# Nanobody variants against a putative Bdellovibrio phosphodiesterase

Target, the phosphodiesterase or a domain of it: MMGHRGARDRAPENTLRSFEFALQSGVAAVEFDIHESRDGVWVVHHDDTLDRTTTSTGRVGACTWAELSQVRTNEGDSLPRLEQVLELFKRAPTQLQIEVKSPGNFRALADLLEKNFPAERLTVISFNHRWLREFRDHSSIKTTCLLFGLPLNPVQIMESAKAQGISLSVNWIDQQLVAECHAAGFSVTAWNANDEATYQKMKQLGVDCLGTDVPFTAASWV

Starting nanobody (VHH): EVQLVESGGGLVQPGGSLRLSCAASGFQFSRVNMGWFRQAPGQEREFVALISDSGSSTDYSDSAKGRFTISRDNAKNTVYLQMNSLKPEDTGVYFCAAHFTVTMPVLEGAFPYWGQGTQVTVSS

Co-folded model of the target and the binder:
Amino acid sequence: MMGHRGARDRAPENTLRSFEFALQSGVAAVEFDIHESRDGVWVVHHDDTLDRTTTSTGRVGACTWAELSQVRTNEGDSLPRLEQVLELFKRAPTQLQIEVKSPGNFRALADLLEKNFPAERLTVISFNHRWLREFRDHSSIKTTCLLFGLPLNPVQIMESAKAQGISLSVNWIDQQLVAECHAAGFSVTAWNANDEATYQKMKQLGVDCLGTDVPFTAASWV
Amino acid sequence: EVQLVESGGGLVQPGGSLRLSCAASGFQFSRVNMGWFRQAPGQEREFVALISDSGSSTDYSDSAKGRFTISRDNAKNTVYLQMNSLKPEDTGVYFCAAHFTVTMPVLEGAFPYWGQGTQVTVSS
């Protein structure tokens, strides 16, 4: 199982507290979201703006790190830097899926990741497949294409992006998709299994990684 | 369809050696991580060794470290397990497994495809 933005059932999404709870739940993987600040710092946050989950407003990419360091979630948590999250998981066996939500300096991102974390435990993911292709110009870290819907040619999508996996909603994944991806040697991730029936269905389909918003509850299904 | 066929098992005396092979078909072998597991009678399957798609990274159980070597030949779609200094506790059915996660997993439950197994018996 993979904790979506950490353990969202226990703490605010994309916070160090959420990631600590995800560790305690025993999940094999954690997913989180990153944006580059105006001054080139990779910050953990989902939306392009601060408005939904913090007491601040404005675009993340328009702020310096000095400004972002003062931002608090609605429950009072700070926004993590990417390095802080990497350090938190470094001594655990946990795999990380890192969703890139903004453009930025992907060479610097690749260097930061490779310097601070075992590359074999990382996957970089995005809905923007052009960013994944560019990232791969600077790194051998594996990547996964996120998309909405059920594509006719999933292997072509991954090959065009130089990616090694595809990630879809549990509502779209079927046996044919999984079989096509596996025949080509590609991985399938599904999100999110928030009840046992969905977990059992995805396990039966043979998906390779399964996201959840409820990692403590999901521990009882495994 | 994904198929994995193990071979190379047999009867061997303690201290002996065996080399297991697993022939893979039905998928793009060079993109997929591969592993070896074993199962003694009345026991759960246990992890033995894992190798990344390129062969650049390997992992071993504590019982396999220093005695067993996993390797792969992507041109032949084959993964190998060289087993040296065999002990009676190594007796069991050895299974080849294909692992499609993009990262090197540490969890046993992530292997959707398995071979039929090959018997290894280490006895005096």

Numbering is sequential along each chain and follows no antibody scheme. All structures and outcomes were predicted, and binding was never measured.

The site centred on target residues His182 to Ser187, where a helix ran through a loop into a strand. The binder's CDR1 lay along this stretch, while Asp53 in CDR2 formed a salt bridge with target Lys142. CDR3 met the same stretch and extended to target Gln95 and Glu120 to Thr123.

## Step 1: Gln28Ile + Val32Tyr

Gln28Ile + Val32Tyr greatly underperformed the starting design in silico. In CDR1, Gln28 had made a backbone hydrogen bond with target Ala183, and Val32 had rested on target Gly185. The variant could not be placed reliably. Tyrosine may have crowded the target loop, but the edits were not tested separately.

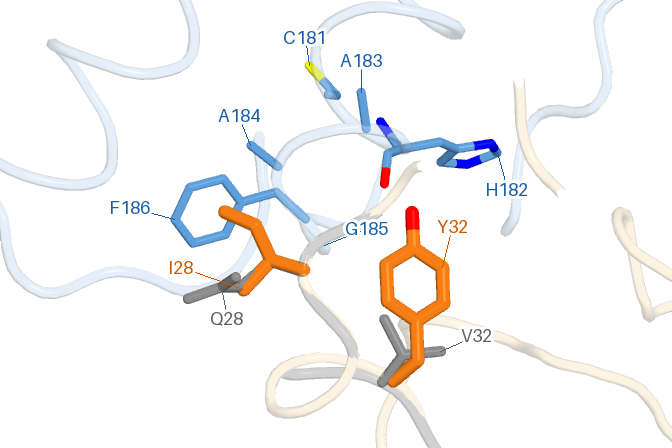
Gln28Ile + Val32Tyr laid onto the earlier pose, with old side chains gray, new ones orange and target residues Cys181 to Phe186 blue. In every panel, a dashed line is a polar contact in that particular model; the text goes by what most predictions agree on, which may be fewer bonds.

## Step 2: Thr103Ser

Thr103Ser was about level with the start by the score and was not kept. Serine preserved this CDR3 position's hydrogen bond to target Gln95, while packing against target Glu120 and Leu122 fell away. The hydroxyl therefore seemed more useful than threonine's methyl group.

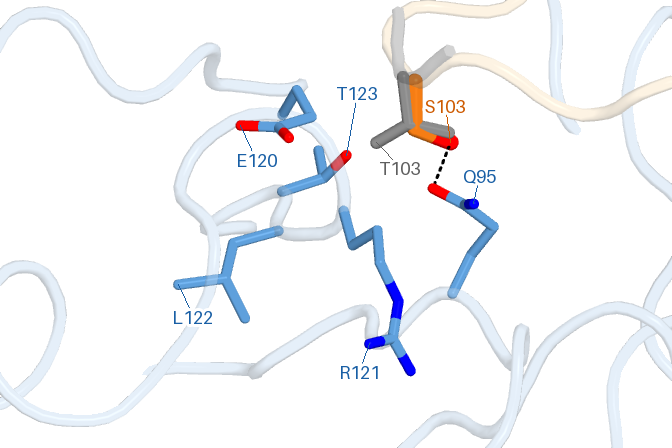
Thr103Ser beside target Gln95 and Glu120 to Thr123.

## Step 3: Phe100His

Phe100His was expected to hurt badly and was dropped. The CDR3 phenylalanine had covered target His182 and Gly185, its backbone hydrogen-bonded to target Ser187. With histidine, the binding mode became uncertain. A smaller, more polar ring may suit the exposed backbone around a glycine less well.

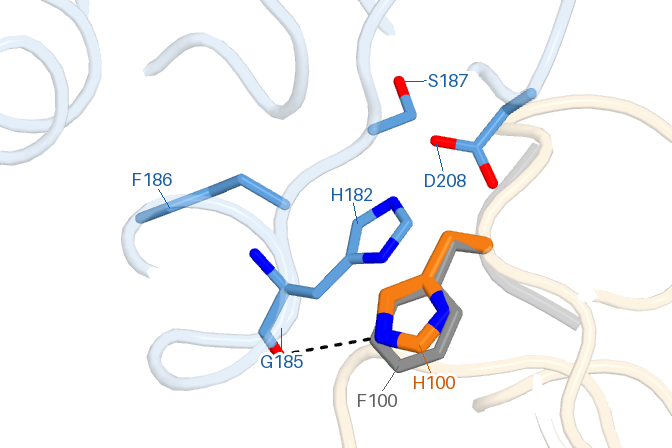
Phe100His near target His182, Gly185 and Ser187.

## Step 4: Arg31Val

By the score, Arg31Val was far inferior to the start. The CDR1 arginine had formed a salt bridge with target Glu159, hydrogen-bonded to the backbone of target Ala184 and lain across target Gly185 and Phe186. No dependable complex emerged with valine, whose short, uncharged side chain cannot supply those polar interactions.

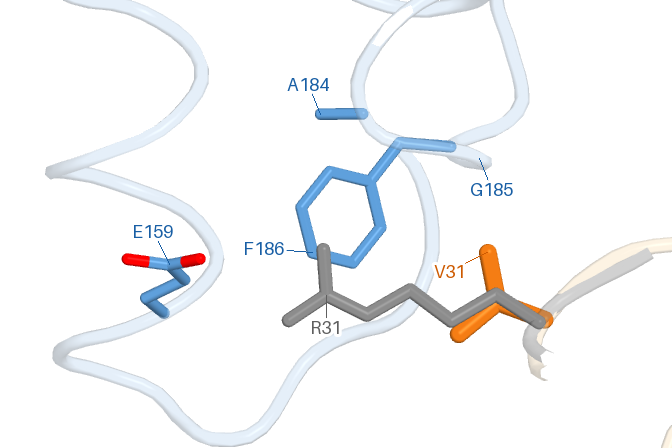
Arg31Val laid onto the earlier pose, near target Glu159 and Ala184 to Phe186.

## Step 5: Phe100Tyr

Phe100Tyr underperformed the start in silico. Tyrosine retained the aromatic ring that had met target His182 and Gly185, yet the variant's placement was unreliable. Its added hydroxyl may have been hard to accommodate, since burying a polar group without a partner is costly.

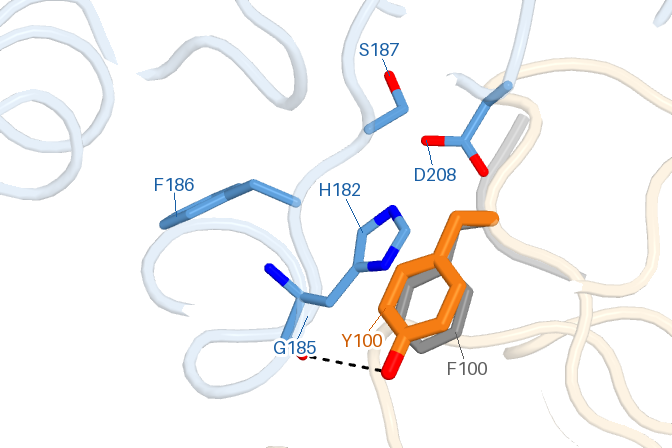
Phe100Tyr beside target His182, Gly185 and Asp208.

## Step 6: Arg31Tyr + Val106Tyr

Arg31Tyr + Val106Tyr was expected to hurt severely, so the start remained the best design so far. Binder Arg31 had paired with target Glu159, and Val106 in CDR3 had touched target Pro93. The new contacts could not be determined. Losing arginine could have been enough, given step 4, which left the effect of Val106Tyr unknown.

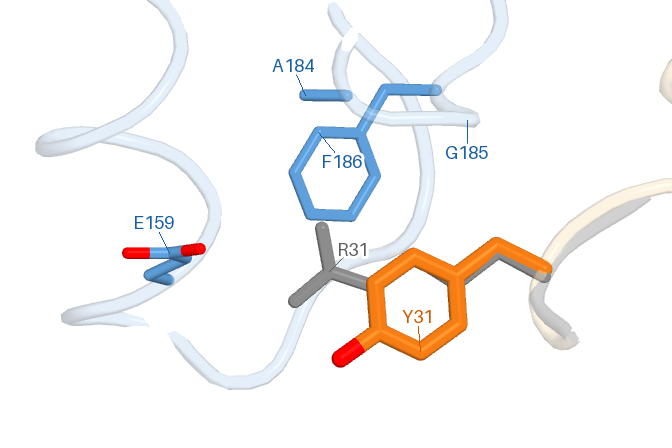
Arg31Tyr laid onto the earlier pose, with target Glu159 and Ala184 to Phe186.

## Step 7: Met104Thr + Tyr113Asn

In silico, Met104Thr + Tyr113Asn underperformed the start by a wide margin. In CDR3, Met104 had leaned on target Glu120 and made backbone hydrogen bonds to it and to target Gln95. Binder Tyr113 had both packed against and hydrogen-bonded to target His182. The smaller side chains probably gave up packing, but the variant had no trustworthy pose and neither edit could be singled out.

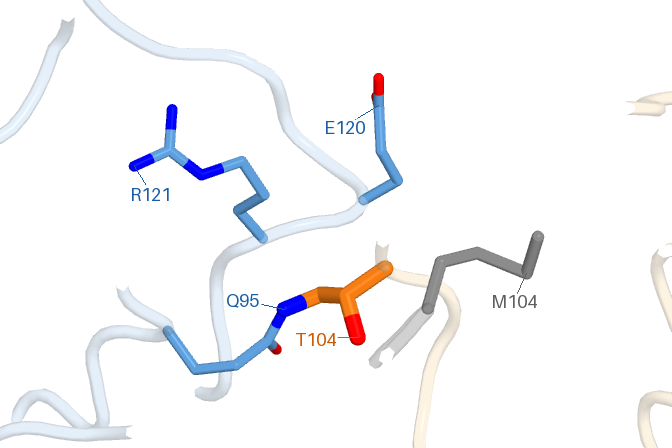
Met104Thr beside target Gln95, Glu120 and Arg121.

## Step 8: Phe100Lys

Phe100Lys came out far inferior to the start by the score. A flexible, charged chain replaced the ring over target His182 and Gly185, and the binder's orientation became unclear. Any attraction to nearby target Asp208 apparently did not compensate.

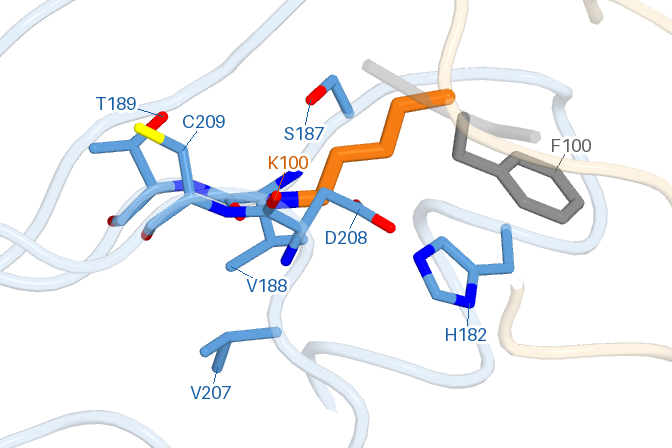
Phe100Lys laid onto the earlier pose, near target His182, Ser187 and Asp208.

## Step 9: Phe100Ser

Phe100Ser heavily underperformed in silico and was discarded. Small, polar serine offered little to replace the ring's packing on target His182 and Gly185, and the complex was poorly defined. Taken together, the substitutions here suggested a need for a large, nonpolar ring.

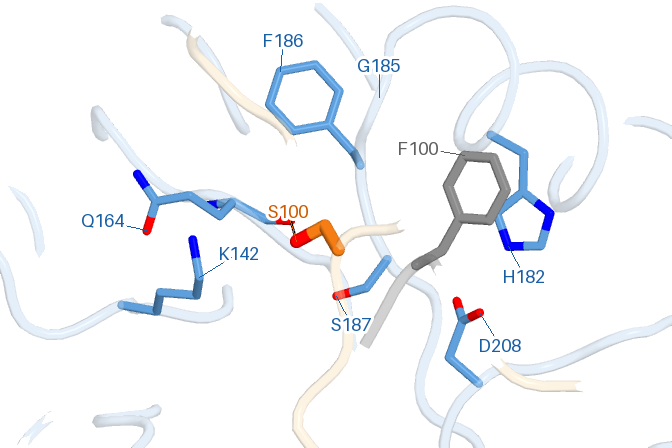
Phe100Ser among target Lys142, Gln164, His182 and Gly185.

## Step 10: Val102Pro

Val102Pro outperformed the start in silico and became the best design so far. Valine had touched target Thr123, Lys142 and Gln164, whereas proline kept only Lys142. Binder Phe100 also exchanged its backbone hydrogen bond to target Ser187 for packing. These contacts did not explain the gain, though proline's restricted backbone may have held CDR3 in a suitable shape.

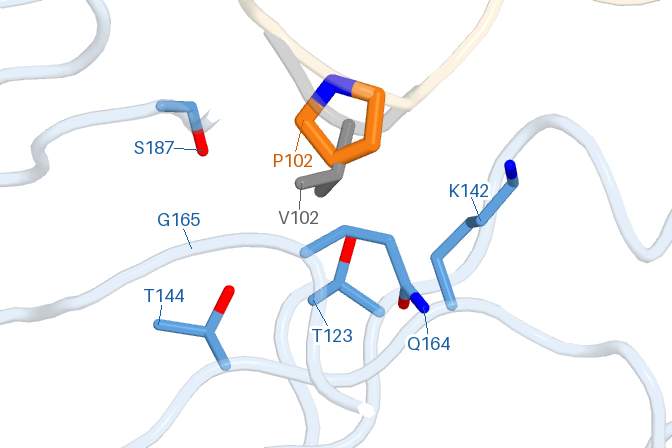
Val102Pro near target Thr123, Lys142 and Gln164.

## Step 11: Phe100Ser + Gly109Trp

Added to the Pro102 design, Phe100Ser + Gly109Trp was expected to hurt greatly and was not retained. Binder Phe100 had lain against target His182, Gly185 and Ser187, while Gly109 in CDR3 had lacked a lasting contact. The variant found no convincing placement. As in step 9, ring loss was a likely cause, and tryptophan did not rescue it.

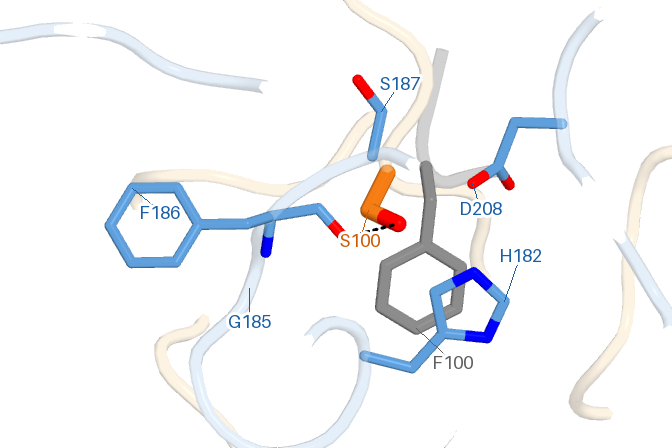
Phe100Ser with target His182, Gly185 and Ser187.

## Step 12: Gln28Val

Gln28Val was superior by the score and was carried forward. Like glutamine, valine made a backbone hydrogen bond with target Ala183 and rested against target Ala184, so the contacts offered no explanation. A compact, branched side chain might have steadied this part of CDR1.

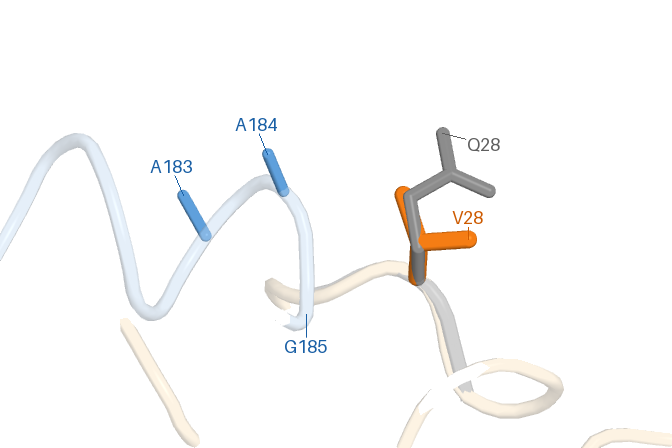
Gln28Val beside target Ala183 to Gly185.

## Step 13: Thr103Asn + Glu108Arg

Thr103Asn + Glu108Arg underperformed the best design so far in silico. Asparagine lost threonine's hydrogen bond to target Gln95, bonding instead to target Thr123 and the backbone of target Leu122. Binder Thr101 picked up packing on target Asp208, while binder position 108 made no consistent contact before or after. Since serine had kept the Gln95 bond without penalty, its loss was a plausible cause, although the charge reversal could also have mattered.

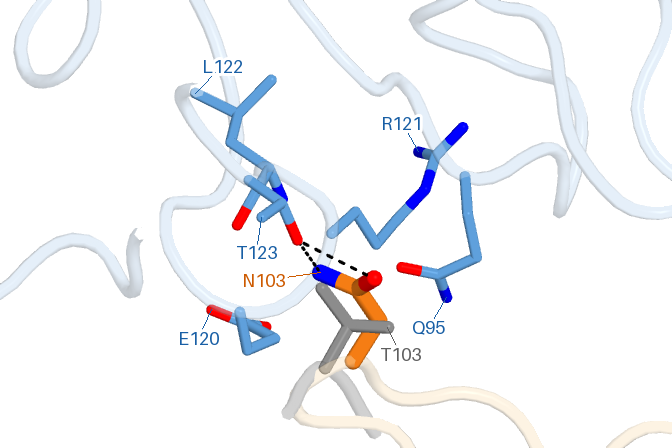
Thr103Asn near target Gln95, Leu122 and Thr123.

## Step 14: Pro105Ile + Pro112Thr

Pro105Ile + Pro112Thr was expected to help, and both edits were kept. Of these CDR3 prolines, Pro105 had held no stable contact and Pro112 had only grazed the target. Isoleucine now packed against target Gln95, while threonine met target Gly206 and hydrogen-bonded to target Asp208, which proline lacks a donor to do. Binder Pro102 also reached target Ser187. Either edit, or both, could have supplied the gain.

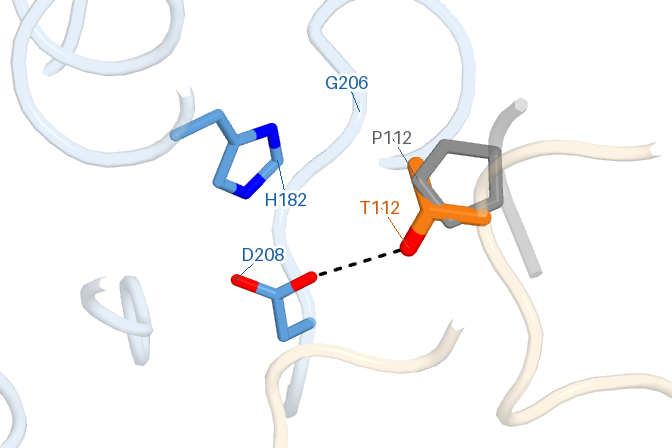
Pro112Thr beside target His182, Gly206 and Asp208.

## Step 15: Gly26Ala + Phe27Met

Gly26Ala + Phe27Met was inferior by the score and was set aside. In CDR1, position 26 still only brushed target Ala183, and methionine packed there as phenylalanine had. Binder Thr112 even gained contact with target His182. The contacts did not account for the decline, which may have reflected altered loop shape.

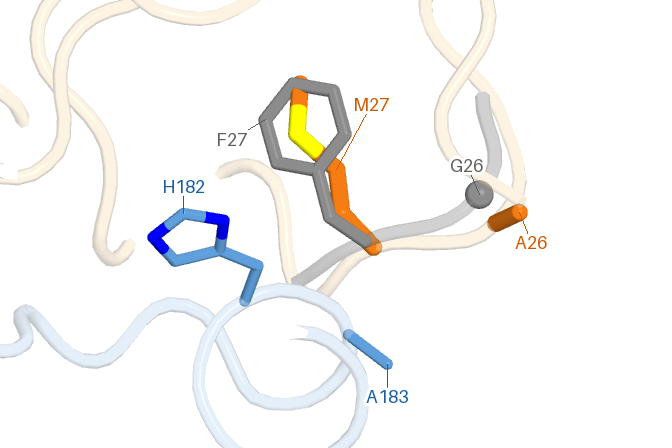
Gly26Ala + Phe27Met near target His182 and Ala183.

## Step 16: His99Asn + Thr112Asn

His99Asn + Thr112Asn outperformed the best design so far in silico and was adopted. Binder Asn112 kept the hydrogen bond to target Asp208 and also bonded to the backbone of target Gly206. Binder Phe100 regained its backbone bond to target Ser187 and binder Pro102 returned to target Thr123, both giving up packing on Ser187. The amide at 112 plausibly suited its polar neighbours, but binder position 99, without steady target contact in either form, could have helped indirectly.

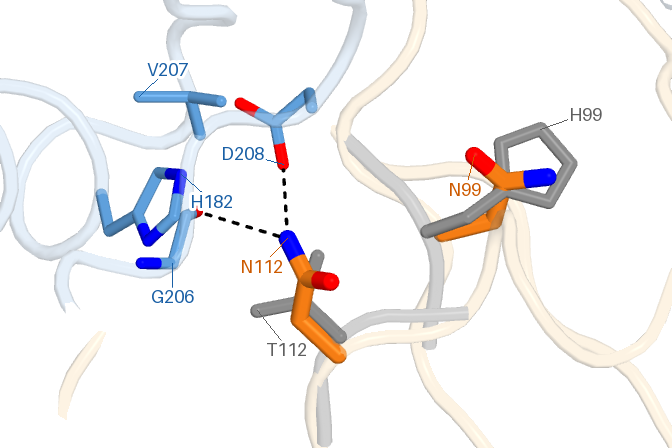
His99Asn + Thr112Asn with target His182 and Gly206 to Asp208.

## The best design and the target's preferences

The step 16 design was the best overall, far superior to the start by the score and with a confidently predicted interface. It differed from the start by Gln28Val + His99Asn + Val102Pro + Pro105Ile + Pro112Asn.

Final sequence: EVQLVESGGGLVQPGGSLRLSCAASGFVFSRVNMGWFRQAPGQEREFVALISDSGSSTDYSDSAKGRFTISRDNAKNTVYLQMNSLKPEDTGVYFCAANFTPTMIVLEGAFNYWGQGTQVTVSS

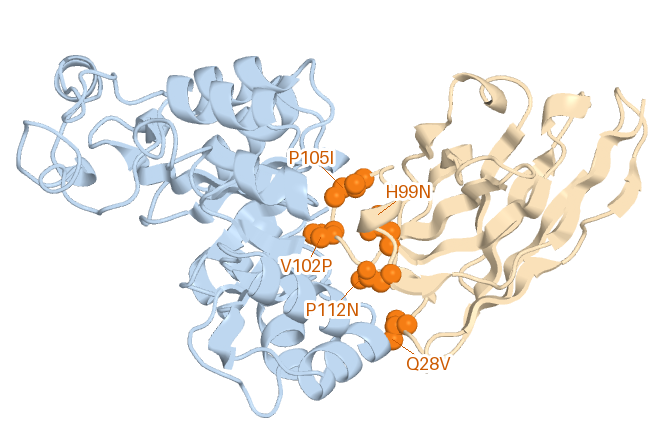
The whole final complex, with the target pale blue, the binder pale orange and side chains that differ from the start as orange spheres.

The predictions favored a binder anchored around target Gly185 by Arg31 and Phe100. Binder position 31 appeared to need a long, positive side chain reaching target Glu159, and position 100 a nonpolar aromatic ring. At binder position 103, a small hydroxyl side chain facing target Gln95 sufficed. Binder Asp53 retained its salt bridge to target Lys142 but was never varied.

Around these anchors, the predictions favored binder Val28 and Pro102. They also favored Ile105 against target Gln95 and a hydrogen-bond donor at binder position 112 facing target Gly206 and Asp208, though only paired edits supported these choices. They weighed against replacing binder Arg31 or Phe100, even the latter with tyrosine. Less certainly, they disfavored enlarging binder Val32, shrinking Met104 and Tyr113 together, or altering the Gly26 and Phe27 pair.